# Tuning a minibinder against a bacterial DinB-like protein

The surface this binder covered on its target, a bacterial DinB-like domain-containing protein, was formed by helices and a connecting loop. It mixed greasy methionine and proline side chains with charged groups. The binder was a helical protein of 89 residues.

Target sequence: MSQRVDDIVKRFRSLSDEVIAFVESLSDEDWTRVCEWEQWTVGVTARHLGAGHFAIFSMTDMIVRGEELPQLTMDQVNEMSKEDARAHADCTKEEALEYLRTNSARMAEFISALSDDDLDRKSHMPAFGGEFTSEQFMEFIIFENAVQHFNSMKAAVAI

Starting binder: SEEEKERIFEFLEEMRESLEEIKEEEDTEFTRTLLEMVDDVIENFDEYVKKKNFKAKILLLAIRFSSVSSDYELTSAFFDLWDSFDFNF

All structures were models, and any gain, loss or preservation of binding was assessed by computation rather than measured. Each step altered the binder and was compared with the current lead, the best design up to that point.

## 1. S67I

The predicted effect of S67I was positive. In the binder's third helix, serine had touched only target D84. Isoleucine also reached target M80 and E83 and made a backbone hydrogen bond to target H88, while the binder's fourth helix gained contact with target F54. A larger hydrophobic side chain probably covered this patch better. The substitution was kept.

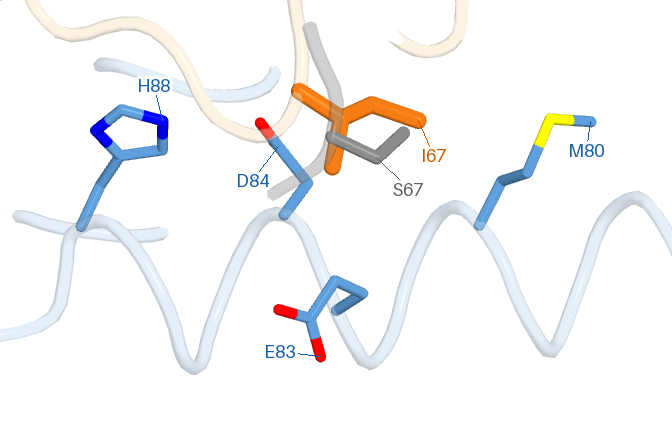
S67I beside target M80, E83, D84 and H88, with the old side chain gray, the new one orange and target residues blue. Here and below, any dashes link polar atoms that lie close in one sampled model; the discussion ignores those that don't recur across predictions.

## 2. F79Y

F79Y left predicted binding essentially unchanged. Either ring, projecting from the fourth helix, rested against target F54, so the added hydroxyl seemed tolerated without offering much. The current lead stayed.

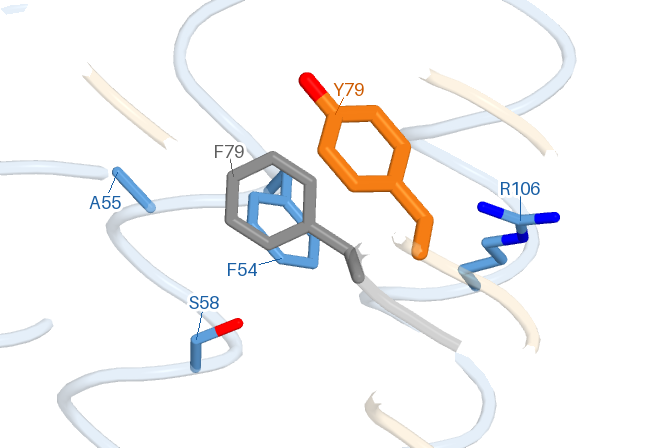
F79Y with target F54, A55, S58 and R106.

## 3. I67Q and Y72F

Together, I67Q and Y72F were computed to be highly unfavorable, and the complex could no longer be modelled reliably. Glutamine put a polar amide where isoleucine had met target M80. Phenylalanine, in the fourth helix, lacked the hydroxyl that could hydrogen-bond to target N103 as tyrosine had. Either might have been responsible.

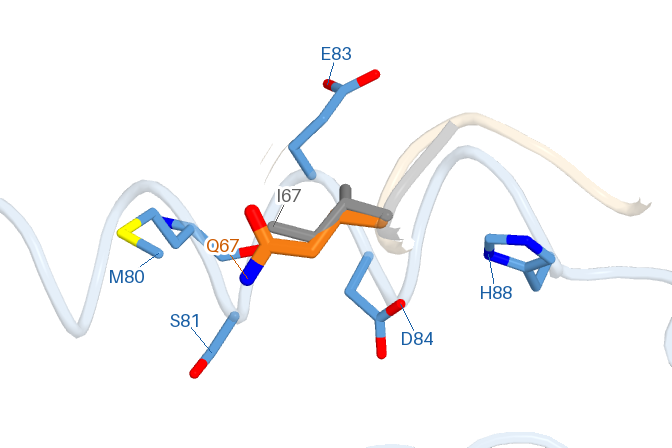
I67Q with target M80, S81, E83, D84 and H88.

## 4. E26A

With E26A alone, the design was predicted to bind far worse and had no dependable placement. This binder loop glutamate had formed a salt bridge with target R86. Alanine cannot do that, which suggests the charge pair helped anchor the binder.

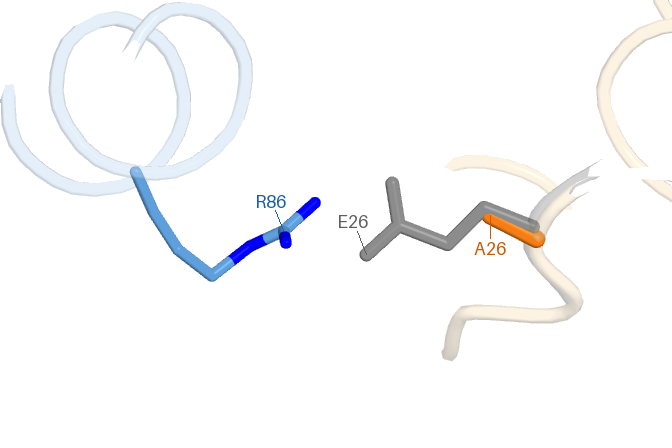
E26A near target R86, with the variant laid onto the earlier design's pose.

## 5. A56E and D83E

A56E with D83E had a strongly negative predicted effect, leaving the binding mode uncertain. Binder A56, in the third helix, had sat against target P70, where a long charged side chain might not fit. Binder D83, in the fourth, had touched target F57 near the like-charged target D61, and glutamate preserved that possible repulsion.

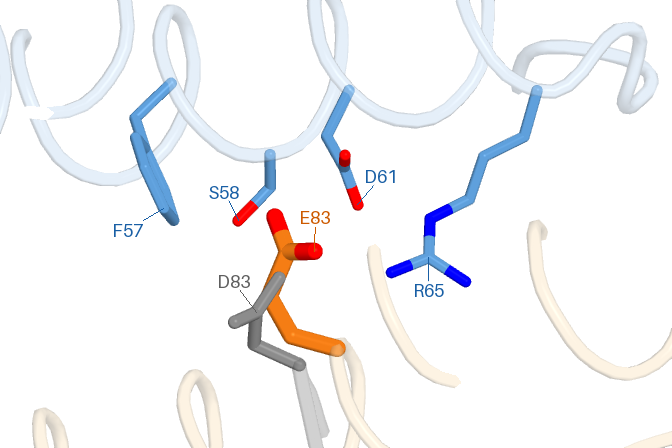
D83E near target F57, S58, D61 and R65, with the variant overlaid on the earlier pose.

## 6. E26Q and L60V

The pair E26Q and L60V was also computed to be very unfavorable, with no trustworthy complex. Glutamine kept glutamate's size but removed the charge facing target R86. Binder L60, in the third helix, had only grazed target L72 and M80. Given step 4, the lost charge was the likelier cause, though valine was not tested separately.

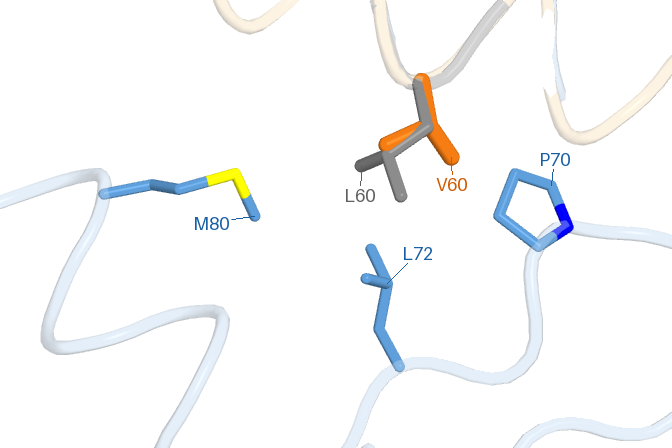
L60V near target P70, L72 and M80, with the variant overlaid on the earlier pose.

## 7. L59V, I67M, F79Y and D86E

The variant carrying L59V, I67M, F79Y and D86E was predicted to bind much worse and could not be placed with confidence. Valine shortened a third-helix leucine that had touched target S58 and P70, and methionine replaced the branched isoleucine beside target M80. These were the more plausible causes, since F79Y had been neutral alone and the binder's loop residue D86 had only brushed target R65.

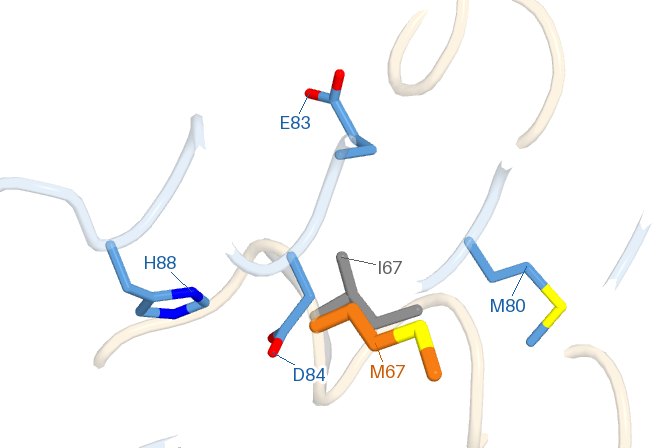
I67M with target M80, E83, D84 and H88.

## 8. L60E and Y72R

L60E and Y72R produced a large positive predicted effect. Where leucine had made only glancing contact, glutamate lay against target P70 and L72, presumably through the hydrocarbon part of its side chain. Arginine retained tyrosine's contact with target Y99 but gave up those with target F54, E98 and N103.

Its positive charge may have suited the nearby acidic target residues E95 and E98, although no salt bridge appeared in this model. The contacts did not explain the size of the gain, and neither substitution could be credited alone. Both were carried forward.

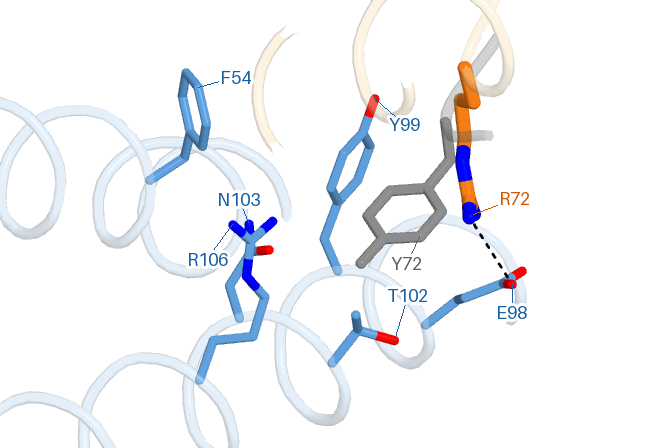
Y72R with target F54, E98, Y99, T102, N103 and R106.

## 9. A56T

A56T was computed to be unfavorable. Alanine had touched target P70, whereas threonine also reached target E68 and L69 and hydrogen-bonded to the E68 backbone. However, binder E60 lost contact with target L72. The branched side chain may have nudged the helix out of its preferred fit, so the extra contacts did not pay off.

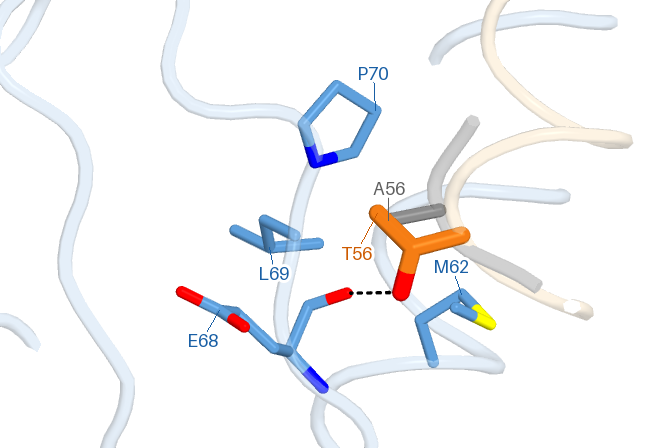
A56T with target M62, E68, L69 and P70.

## 10. E26F, A56H, L59H and W82Y

The predicted effect of E26F, A56H, L59H and W82Y was severely negative, and no reliable arrangement emerged. Phenylalanine removed the charge paired with target R86, the histidines placed polar rings beside target P70, and tyrosine replaced the fourth-helix tryptophan against target M62. Losing the salt bridge might have been enough, so this said little about the other positions.

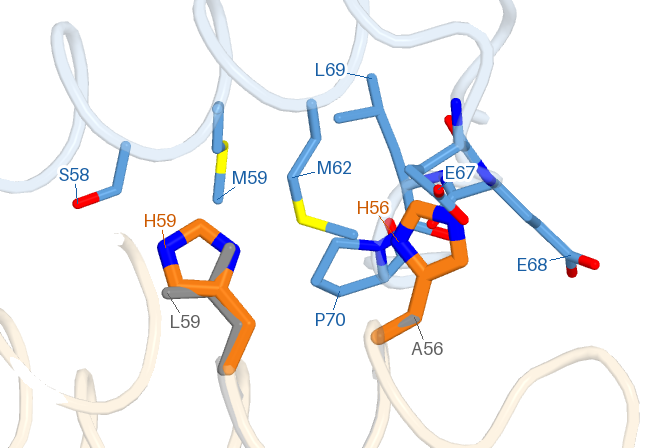
L59H and A56H near target S58, M62 and E67 through P70, with the variant overlaid on the earlier pose.

## 11. E60L and D83L

With E60L and D83L, the design was predicted to bind worse. The restored leucine at binder position 60 touched target M80 instead of P70 and L72. At binder position 83, leucine removed a charge near target D61 and met target F54 and F57. That looked chemically attractive, but the lost loop contacts may have outweighed it.

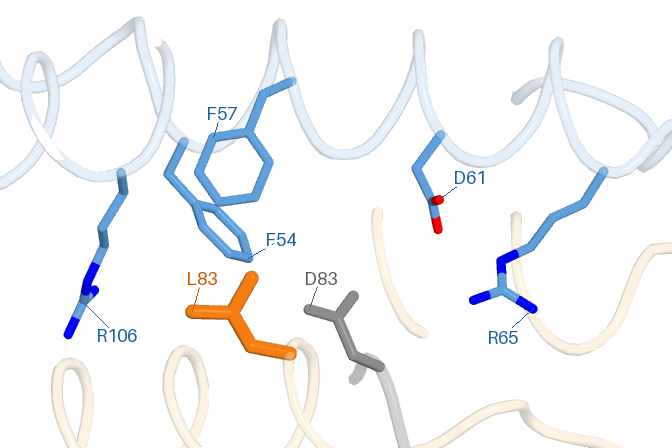
D83L with target F54, F57, D61, R65 and R106.

## 12. K57T and W82F

K57T plus W82F was computed to be favorable. Neither residue at position 57, in the binder's third helix, steadily contacted the target. Phenylalanine kept tryptophan's contact with target M62 and added target S58. Next to it, binder D83 gained a hydrogen bond to target S58 and a salt bridge with target R106. The smaller ring may have let the helix settle, although threonine could have contributed indirectly. Both joined the current lead.

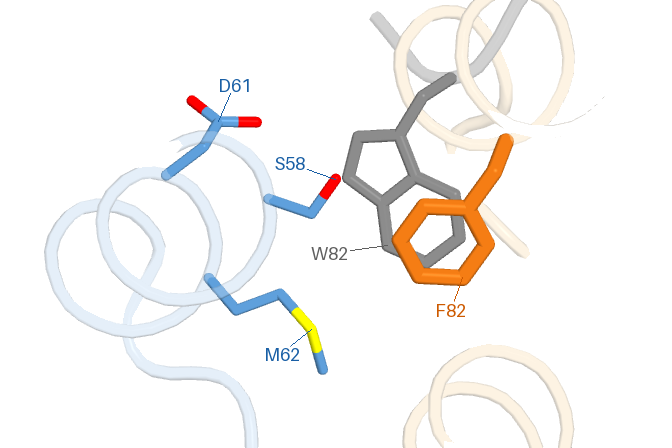
W82F with target S58, D61 and M62.

## 13. E26D, F79Y, D83N and F85V

Combining E26D, F79Y, D83N and F85V had a positive predicted effect. Aspartate preserved the salt bridge with target R86, despite lying near the like-charged target E83, and tyrosine stayed against target F54. Asparagine kept the contact with target F57 and the hydrogen bond to target S58 but lost the salt bridge with target R106. Binder loop position 85 had no steady contact before or after.

Removing a charge near target D61 may have helped, but the contacts offered no clear explanation. All four were retained.

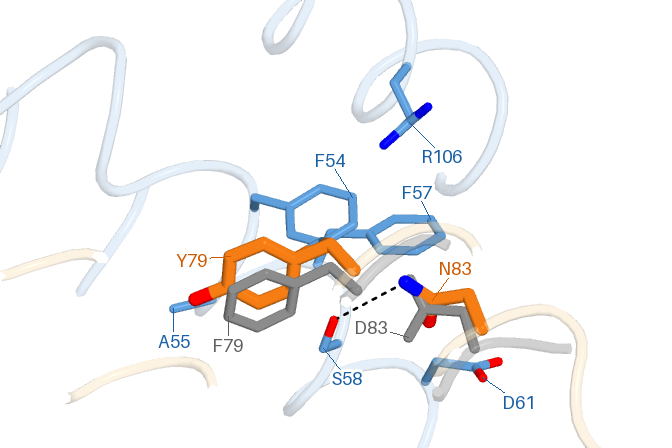
D83N and F79Y with target F54, A55, F57, S58, D61 and R106.

## 14. F30L, I67V, D80S and N83D

F30L, I67V, D80S and N83D were computed to be roughly neutral as a set. Leucine, in the second helix, still touched target E79 and E83 but no longer M80. Valine kept isoleucine's packing partners, and binder S69 took over the backbone hydrogen bond to target H88. The salt bridge with target R106 moved from binder position 80 to 83, and binder R72 gained one with target E95. Gains and losses apparently balanced, and the current lead stayed.

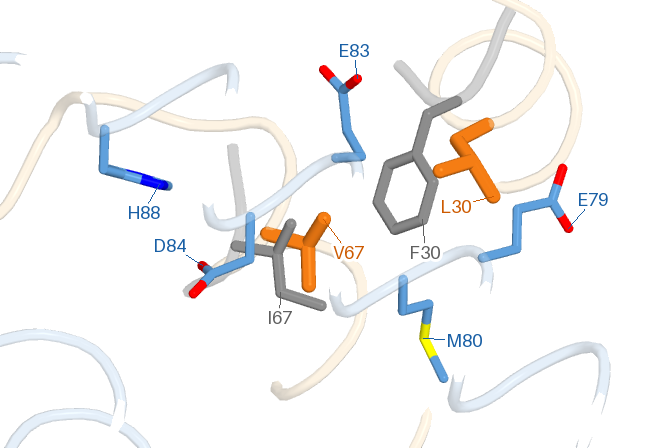
I67V and F30L with target E79, M80, E83, D84 and H88.

## 15. S69H and S70F

The design with S69H and S70F was predicted to bind worse. Both binder loop serines had lightly touched target H88. Histidine made no lasting contact, while phenylalanine lay against target A87 and H88. Elsewhere, contacts with target M80, S58 and F57 were lost, suggesting that a bulkier loop disturbed the seating of the flanking helices.

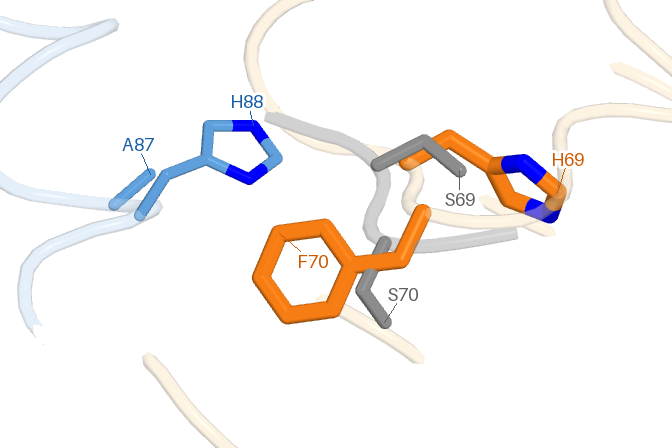
S70F and S69H with target A87 and H88.

## 16. E25K

E25K made no appreciable difference to predicted binding. Neither side chain at this first-helix position steadily touched the target, which probably explains why reversing the charge mattered so little. It was not kept.

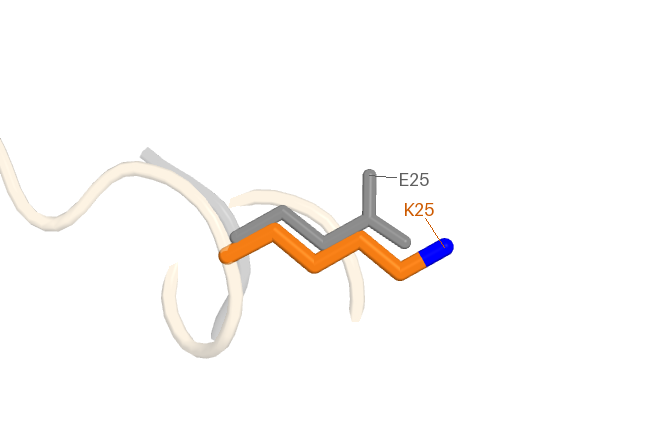
E25K, with no target residue close enough to be drawn.

## What this target wants from a binder

The best design came from step 13. It carried E26D, K57T, L60E, S67I, Y72R, F79Y, W82F, D83N and F85V, had a confidently modelled interface, and was predicted to bind far better than the start.

Final binder: SEEEKERIFEFLEEMRESLEEIKEEDDTEFTRTLLEMVDDVIENFDEYVKKKNFKATILELAIRFSIVSSDRELTSAFYDLFNSVDFNF

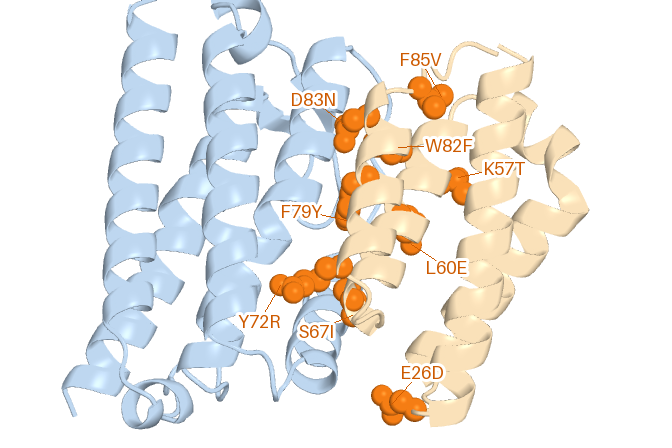
The final complex, with the target pale blue, the binder pale orange and side chains that differ from the start as orange spheres.

The predictions favored an acidic residue at binder position 26, facing target R86, and a branched hydrophobic one at 67, beside target M80. Against the target's P70 loop, they favored a small alanine at 56, with leucine retained at 59.

Glutamate at binder position 60 and arginine at 72 were favored as a pair, the arginine ultimately forming a salt bridge with target E98. The preferred fourth helix also set aromatic rings at 79 and 82 against target F54 and M62, and a short polar side chain at 83 beside target S58. Binder F30 and I63 against target M80, and the salt bridges from binder K55 to target E67 and binder D80 to target R106, completed the main contacts, though none was tested alone.

The predictions argued against removing the charge at binder position 26, enlarging 56, or putting bulky rings at both 69 and 70. New local contacts were a poor guide when others were lost elsewhere.